The target was Immunity protein 35 from Streptosporangiaceae.

Target sequence, possibly a single domain of the protein: MPSAFTQQRLAHLESLAAELPERGLVGRMLGGDDPVLWVWHPGSGRQTIVFATPAKDGWLFLWSPAGQESADDPGHVADSVGKLLGTNP

Starting antibody Fv, numbered sequentially along each chain: VH: QVQLVQSGAEVKKPGASVKVSCKASGYDFDEHYINWMRQAPGQGLEWMGWIFPETGKTTYADKFQGRVTFTLDTSISTAYMELSRLRSDDTAVYYCARYHVGFYEIFGLDIWGQGTLVTVSS VL: DVVMTQSPLSLPVTLGQPASISCRSSQSLLIGGSISLLHWYLQKPGQSPQLLIYEASNRASGVPDRFSGSGSGTDFTLKISRVEAEDVGVYYCMQDLQIPITFGQGTKLEIK

Predicted structure:
Amino acid sequence: MPSAFTQQRLAHLESLAAELPERGLVGRMLGGDDPVLWVWHPGSGRQTIVFATPAKDGWLFLWSPAGQESADDPGHVADSVGKLLGTNP
Amino acid sequence: QVQLVQSGAEVKKPGASVKVSCKASGYDFDEHYINWMRQAPGQGLEWMGWIFPETGKTTYADKFQGRVTFTLDTSISTAYMELSRLRSDDTAVYYCARYHVGFYEIFGLDIWGQGTLVTVSS
Amino acid sequence: DVVMTQSPLSLPVTLGQPASISCRSSQSLLIGGSISLLHWYLQKPGQSPQLLIYEASNRASGVPDRFSGSGSGTDFTLKISRVEAEDVGVYYCMQDLQIPITFGQGTKLEIK
Repeated sequence: MPSAFTQQRLAHLESLAAELPERGLVGRMLGGDDPVLWVWHPGSGRQTIVFATPAKDGWLFLWSPAGQESADDPGHVADSVGKLLGTNP
Repeated sequence: QVQLVQSGAEVKKPGASVKVSCKASGYDFDEHYINWMRQAPGQGLEWMGWIFPETGKTTYADKFQGRVTFTLDTSISTAYMELSRLRSDDTAVYYCARYHVGFYEIFGLDIWGQGTLVTVSS
Repeated sequence: DVVMTQSPLSLPVTLGQPASISCRSSQSLLIGGSISLLHWYLQKPGQSPQLLIYEASNRASGVPDRFSGSGSGTDFTLKISRVEAEDVGVYYCMQDLQIPITFGQGTKLEIK
């Protein structure tokens, strides 16, 4: 059985990845037991890395250079990443 | 079996419009971009743009902006490409293709339709 | 736009001999420092393109292991270890890091 954190981390990253296409973004999972999501904007060619991490009352997404938001609303996170990587979605 | 099936060949006069259909089967149509490419006789491949079926959101290559329109009928898993104000240099085979993004792999344009020849002549 | 440049544009080969096709991009195709968004296609005579290699080096389902891809960033190579009659056609490289998606000019492989 994978650990609860590994399973939850993957589930959060997958839910974010599902929100990316409608915002003009593409995501690709990297890593094995410690997965991360590489996200890029085909319109601009810019990219970032997104981590999912447990926090006091749930989970956070973190992304380079300074992004941090609750994983409760992956659509909002996708909007934020989209703004970082390109023109407004 | 995953496949994309396109409408048949068309012959058009300059100034007319053409609408090519692309019917998908064997996969979740809403989850993957449909791309349109064309290939003039003896020439290479040229990307015209893509549409995301879940939202209907489109992006057109600059060269075709203003002349091409992508639409959908999701009830029959079908995408359409309409090209207006046809010129003789629009003579080409037009292809649809699925852009396949897996979680752990980017497969690219992994399934293509069979192509639709559009001939524009006076 | 990302420009994809293939060489050679024409590639006559003898059956059973190896073949090699080069593709260069005008800018890096890397994501995550390790994955190149570069794909190879074969268009057989009278057919639509079919995916051979994705992410520079991975064979698509059903593609024989005589096909291999290598390279990273901007320089890529497709190799066929022993050319068969069914390999005849035009080979294209393609990048999907940026829109517009762009293809190389094509390399026509023929049996001499």

All structures, and all verdicts on whether binding rose, fell or held, were computed rather than measured.

The first design changed G to W at light-chain position 32, in CDR-L1, and computed binding went down. The glycine had only grazed target L30, W38 and Q47, whereas the tryptophan lay against target L30 and I49. The added hydrophobic contact did not explain the decline. Glycine allows backbone shapes that other residues resist, so the loop may have paid a price to accommodate the ring. The starting antibody remained the parent, the best design so far and the base for further substitutions.

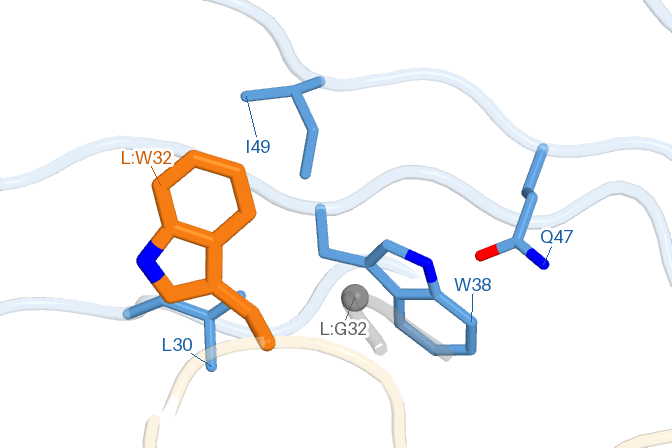
G to W at light-chain position 32, with the old residue in gray, the new side chain in orange and target L30, W38, Q47 and I49 in blue. Only one of the repeated predictions is pictured each time, with dashes for its possible hydrogen bonds; only those that persist from model to model count as bonds in the text.

Substituting F to V at heavy-chain position 103, in CDR-H3, increased predicted affinity. The phenylalanine had rested on target E14 and A17, both helical residues. Valine kept A17 and the main-chain hydrogen bond to target M29, and also nestled against G27, M29 and L37 on the target's strands, although heavy-chain V101 lost touch with target V26. The short, branched side chain probably fitted well where helix met sheet. This design became the parent.

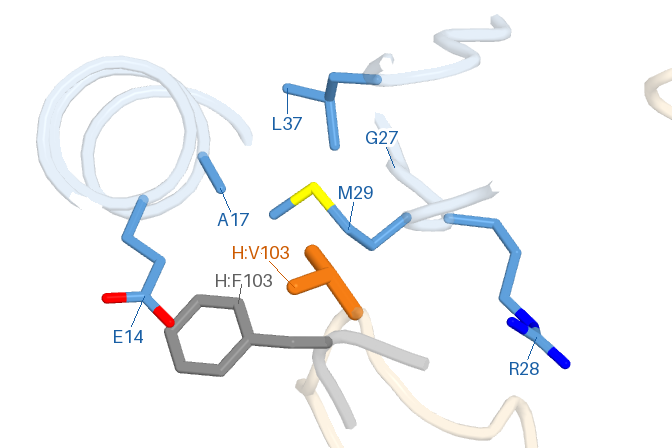
F to V at heavy-chain position 103, among target E14, A17, G27, R28, M29 and L37.

The next design paired G to T at heavy-chain position 102 with Q to Y at light-chain position 98, in CDR-L3. It was predicted to bind far worse. Threonine, like glycine, only brushed target G27, while the tyrosine gave up the glutamine's contact with target G45 and found no stable partner. The antibody shifted on the target, gaining some packing but losing the hydrogen bonds from heavy-chain Y33 and K57 to the backbone of target P21 and E22. Either substitution could have caused the shift, and neither was kept.

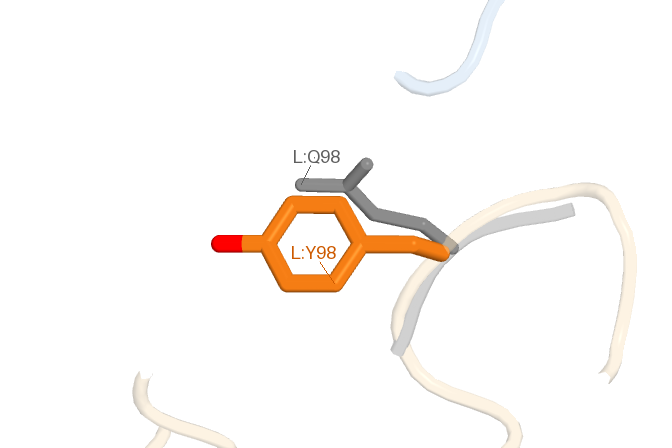
Q to Y at light-chain position 98, with the parent overlaid on the new pose and no target residue near enough to draw.

Changing Y to F at heavy-chain position 33, in CDR-H1, was predicted to destabilize the complex. The tyrosine had donated a hydrogen bond to the backbone of target P21. Phenylalanine, which has the same ring without the hydroxyl, could only lean on that proline. Farther away, heavy-chain V103 lost target G27 and L37, and heavy-chain Y104 lost its hydrogen bond to target E14. The hydroxyl therefore seemed to help seat the heavy chain, and the parent kept its tyrosine.

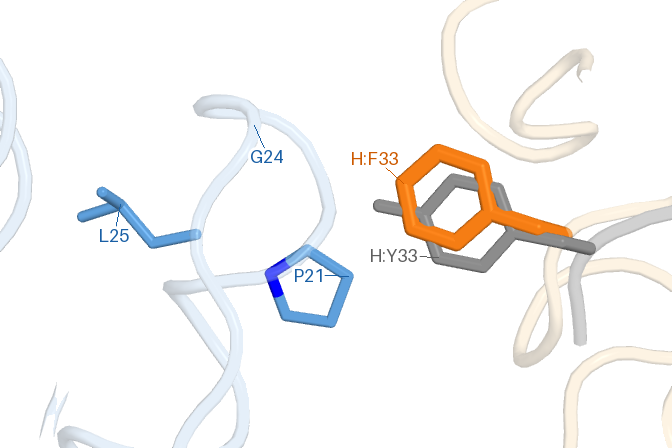
Y to F at heavy-chain position 33, beside target P21, G24 and L25.

With L to V at light-chain position 37, in CDR-L1, computed binding stayed about level. Leucine had pressed against target W40, which the shorter valine scarcely reached. Heavy-chain W50 also came away from target P42, and heavy-chain K57 lost its hydrogen bond to target E22. These contacts apparently could loosen at little net cost. The parent was unchanged.

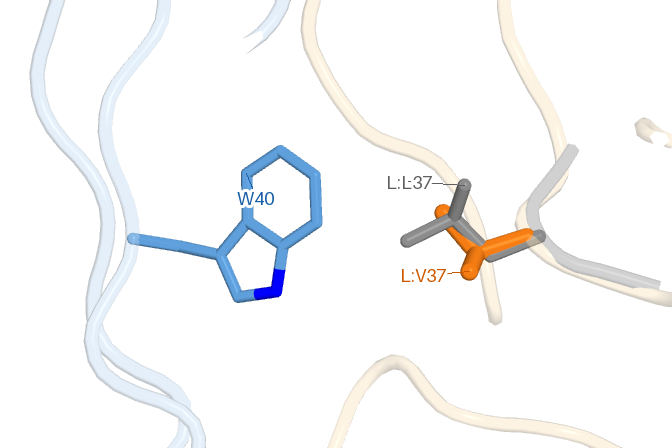
L to V at light-chain position 37, next to target W40.

Two light-chain substitutions came together, L to F at position 30 in CDR-L1 and E to D at position 55 in CDR-L2, and predicted affinity decreased sharply. The leucine's backbone had hydrogen-bonded to target Q47, but phenylalanine made only a glancing contact there. Aspartate preserved the salt bridge to target R28, yet heavy-chain Y104 lost its backbone hydrogen bond to that arginine, and heavy-chain K57 lost its bond to target E22. The ring may have displaced CDR-L1, or the shorter acid may have drawn the arginine out of position. Both substitutions were dropped.

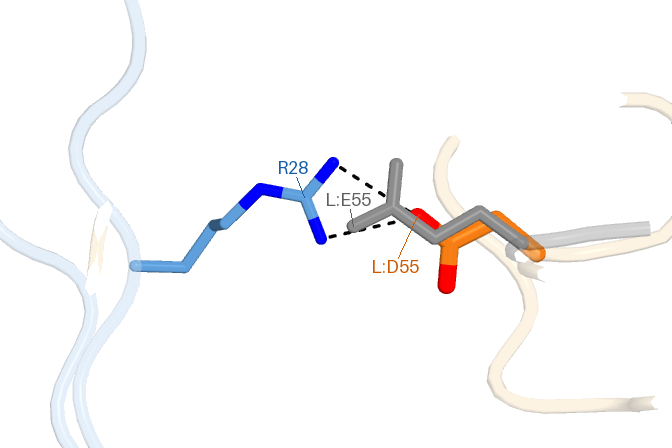
E to D at light-chain position 55, with target R28.

A design combining V to R at heavy-chain position 103 with G to A at light-chain position 32 was predicted to bind worse. Arginine kept the main-chain bond to target M29, reached target L10 and formed a salt bridge with target E14, but abandoned the valine's contacts with A17, G27 and L37. Alanine settled against target W38. Despite some new packing elsewhere, heavy-chain Y104 lost its hydrogen bond to target E14, and light-chain I31 parted from target R28. The salt bridge may merely have replaced other useful interactions, though the alanine could also have been responsible. The parent stood.

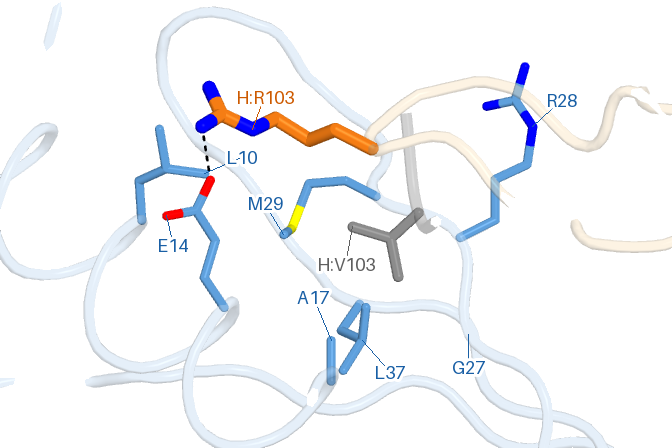
V to R at heavy-chain position 103, among target L10, E14, A17, G27, R28, M29 and L37.

When L to F was introduced at both light-chain positions 30 and 37, computed binding went down steeply. In the parent, these leucines had supplied a backbone hydrogen bond to target Q47 and packing against target W40, respectively. The new complex could not be modelled reliably, so its contacts offered no explanation. Crowding of CDR-L1 by the larger rings was one possibility. Neither substitution was retained.

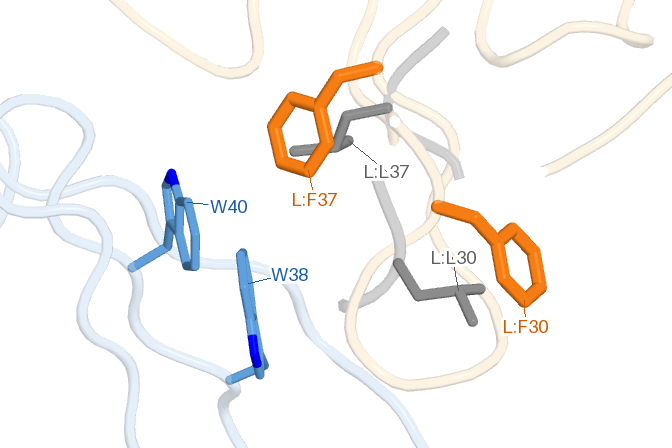
L to F at light-chain positions 37 and 30, with target W38 and W40.

Another design carried E to K at heavy-chain position 54, in CDR-H2, along with three light-chain substitutions: S to E at position 34, D to E at position 96 and I to T at position 99. Together they were predicted to stabilize the complex. Heavy-chain E54 had sat near target E22, acid beside acid, and the lysine instead lay against that glutamate, plausibly relieving repulsion. Light-chain E34 skimmed target L30, where serine had made no lasting contact, and light-chain E96 stayed as marginal to target W40 as the aspartate had been. Light-chain T99 kept the packing and main-chain bond with target P42, lost target G43 and added a hydrogen bond to the proline's backbone. The gain could not be assigned to any one substitution, and all four passed into the new parent.

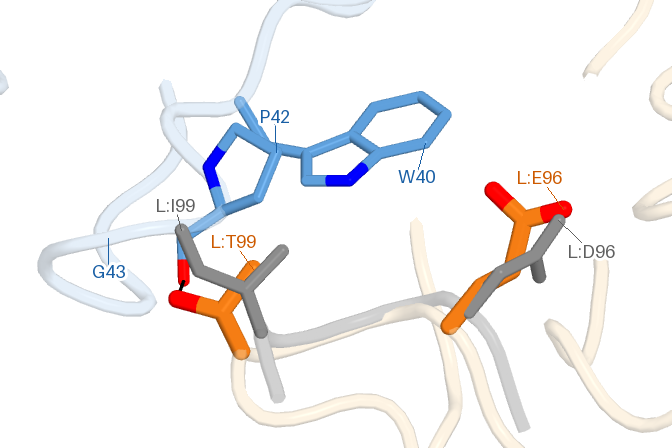
I to T at light-chain position 99 and D to E at light-chain position 96, near target W40, P42 and G43.

Within heavy-chain CDR-H2, F to Y at position 52 was joined by K to L at position 57, and computed binding went up. Tyrosine covered target P21 and E22 as phenylalanine had. Leucine exchanged the lysine's hydrogen bond to the backbone of target E22 for packing against target R23, whose long hydrocarbon stem can suit a nonpolar neighbor. Heavy-chain Y33 gained packing with target P21, while heavy-chain K54 lost its packing with target E22. A closer fit along this helical patch may have explained the gain, and both substitutions were carried forward.

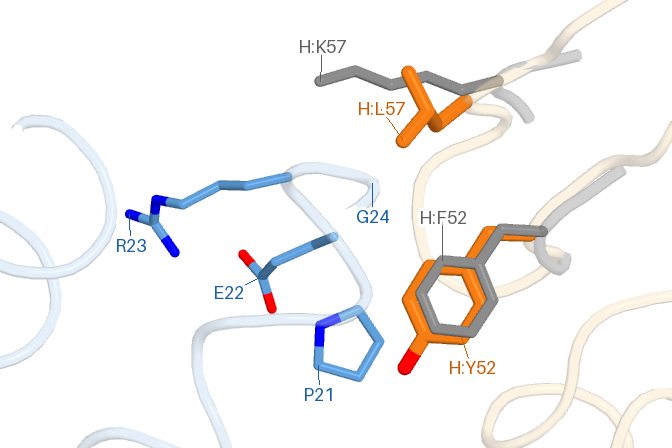
K to L at heavy-chain position 57 and F to Y at heavy-chain position 52, along target P21, E22, R23 and G24.

Combining V to W at heavy-chain position 103 with L to V at light-chain position 37 left predicted affinity essentially unchanged. Tryptophan held the main-chain bond to target M29 but lay on helical A17 and A18, away from the strands. Light-chain V37 maintained contact with target W40, and the backbone of light-chain L97 gained a hydrogen bond to that residue. Since the light-chain substitution had been neutral alone, heavy-chain position 103 appeared able to accept a large ring, so size alone could not explain valine's advantage over phenylalanine. The parent was retained.

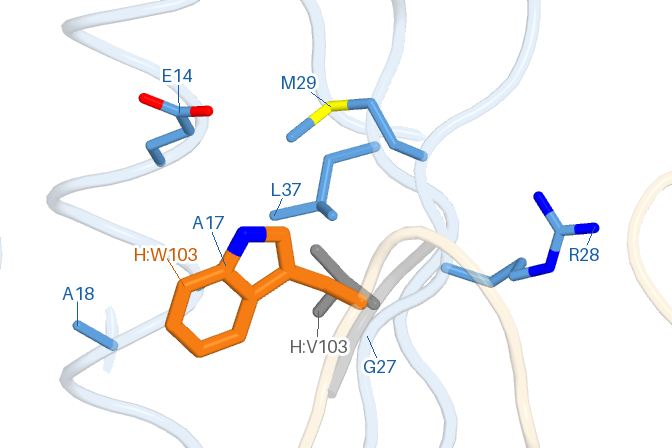
V to W at heavy-chain position 103, among target E14, A17, A18, G27, R28, M29 and L37.

The pairing of L to F at heavy-chain position 57 and L to W at light-chain position 97 decreased predicted affinity. Phenylalanine met target E22 and G24 in place of R23. Tryptophan contacted target G45 rather than W40, and its neighbor, light-chain Q98, lost its packing against target S44 and G45. One or both rings may have been too bulky for the leucines' sites, and neither was adopted.

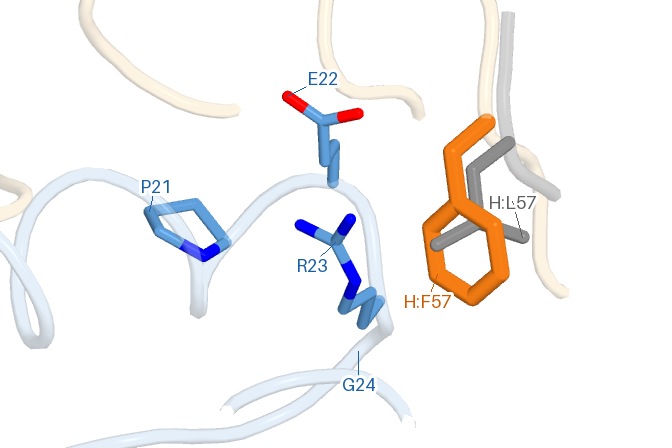
L to F at heavy-chain position 57, beside target P21, E22, R23 and G24.

A design with only E to R at heavy-chain position 105, in CDR-H3, was predicted to bind about as well as the parent. The glutamate had made just a faint contact with target R28, and the arginine placed a like charge near it. Perhaps the flexible side chain was exposed enough for water to screen the repulsion. The glutamate stayed.

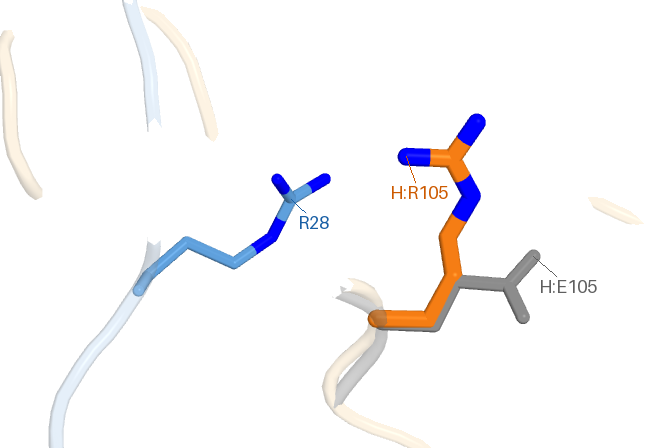
E to R at heavy-chain position 105, near target R28.

Reverting T to I at light-chain position 99 made no appreciable difference to computed binding. Isoleucine lost the threonine's extra hydrogen bond to target P42, regained target G43 and preserved the main-chain bond to the proline. This suggested that the earlier four-substitution gain had come mainly from among the other three. Threonine remained in the parent.

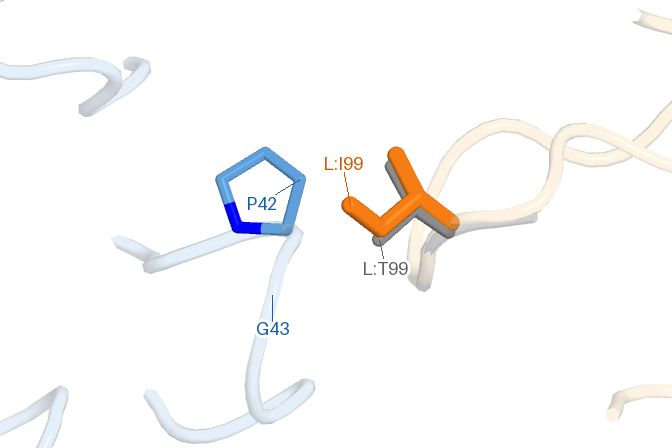
T to I at light-chain position 99, with target P42 and G43.

One design brought together Y to D at heavy-chain position 99, E to R at heavy-chain position 105, G to A at light-chain position 32 and E to D at light-chain position 34. It was predicted to destabilize the complex severely. The aspartates lost their predecessors' faint contacts with target V26 and L30, respectively, and the arginine again approached target R28. Alanine traded the glycine's backbone hydrogen bond to target Q47 for contact with target W38. Heavy-chain V101 lost target P21, and heavy-chain V103 lost target G27 and L37, hinting that the tyrosine had supported CDR-H3. Only the arginine had been tested alone, so the cause remained uncertain, and the whole set was discarded.

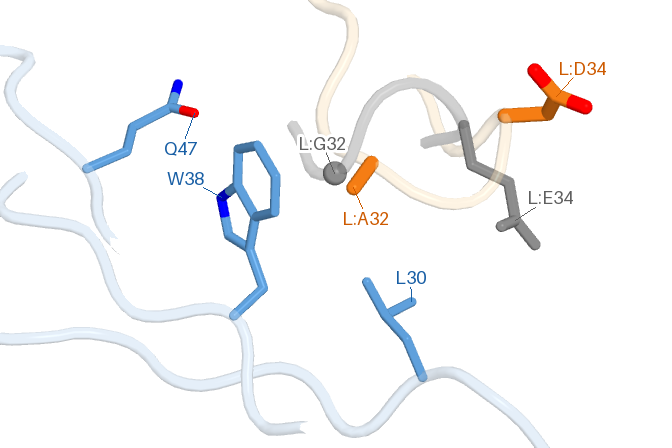
G to A at light-chain position 32 and E to D at light-chain position 34, near target L30, W38 and Q47.

With L to E at heavy-chain position 57 and Y to W at heavy-chain position 104, predicted affinity decreased greatly. Glutamate left target R23 and only skirted target H41 and G43. Tryptophan kept the tyrosine's contacts with target R28 and M29 and reached L10, but lost the hydrogen bond to target E14. The antibody moved, and heavy-chain Y33 switched its hydrogen bond from target P21 to G24. An acid near target E22, the missing hydroxyl, or both may have been responsible. Neither substitution was kept.

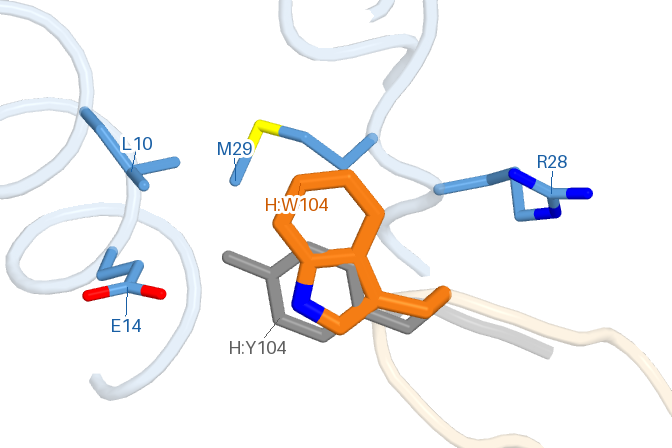
Y to W at heavy-chain position 104, among target L10, E14, R28 and M29.

The best design overall carried heavy-chain Y52, K54, L57 and V103 and light-chain E34, E96 and T99. It was predicted to bind far better than the starting antibody, and its interface was modelled with confidence.

Final sequence: VH: QVQLVQSGAEVKKPGASVKVSCKASGYDFDEHYINWMRQAPGQGLEWMGWIYPKTGLTTYADKFQGRVTFTLDTSISTAYMELSRLRSDDTAVYYCARYHVGVYEIFGLDIWGQGTLVTVSS VL: DVVMTQSPLSLPVTLGQPASISCRSSQSLLIGGEISLLHWYLQKPGQSPQLLIYEASNRASGVPDRFSGSGSGTDFTLKISRVEAEDVGVYYCMQELQTPITFGQGTKLEIK

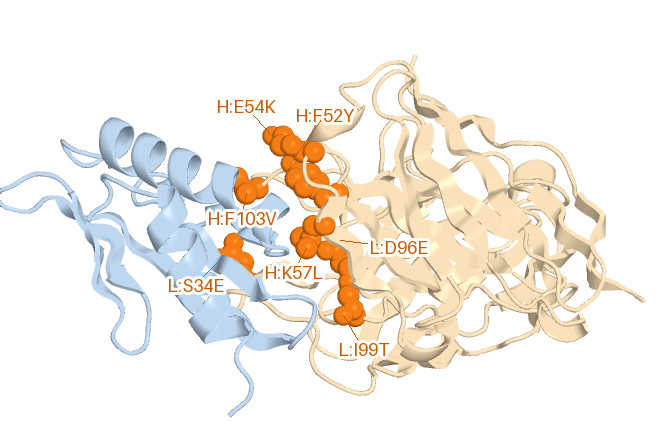
The whole final complex, with the target in pale blue, the antibody in pale orange and side chains that differ from the start as orange spheres.

Taken together, the predictions favored a binder that hydrogen-bonded to the target's exposed backbone and packed nonpolar side chains around those bonds. On the heavy chain, this meant tyrosine at position 33 for target P21, valine at 103 beside target M29, with tryptophan tolerated, and tyrosine at 104 for target E14 and R28. Along target P21 to R23, the favored heavy-chain combination was an aromatic at 52, lysine rather than an acid at 54 and leucine at 57. On the light chain, it was glycine at 32, glutamate at 55 facing target R28, aliphatic residues at 31, 37 and 97 around target W40, and either threonine or isoleucine at 99 against target P42.

The predictions disfavored removing the hydroxyl of heavy-chain Y33 or placing tryptophan at light-chain position 32. With less certainty, because the substitutions came in groups, they also argued against aromatics at light-chain positions 30, 37, 97 and 98, and against acids at heavy-chain positions 57 and 99.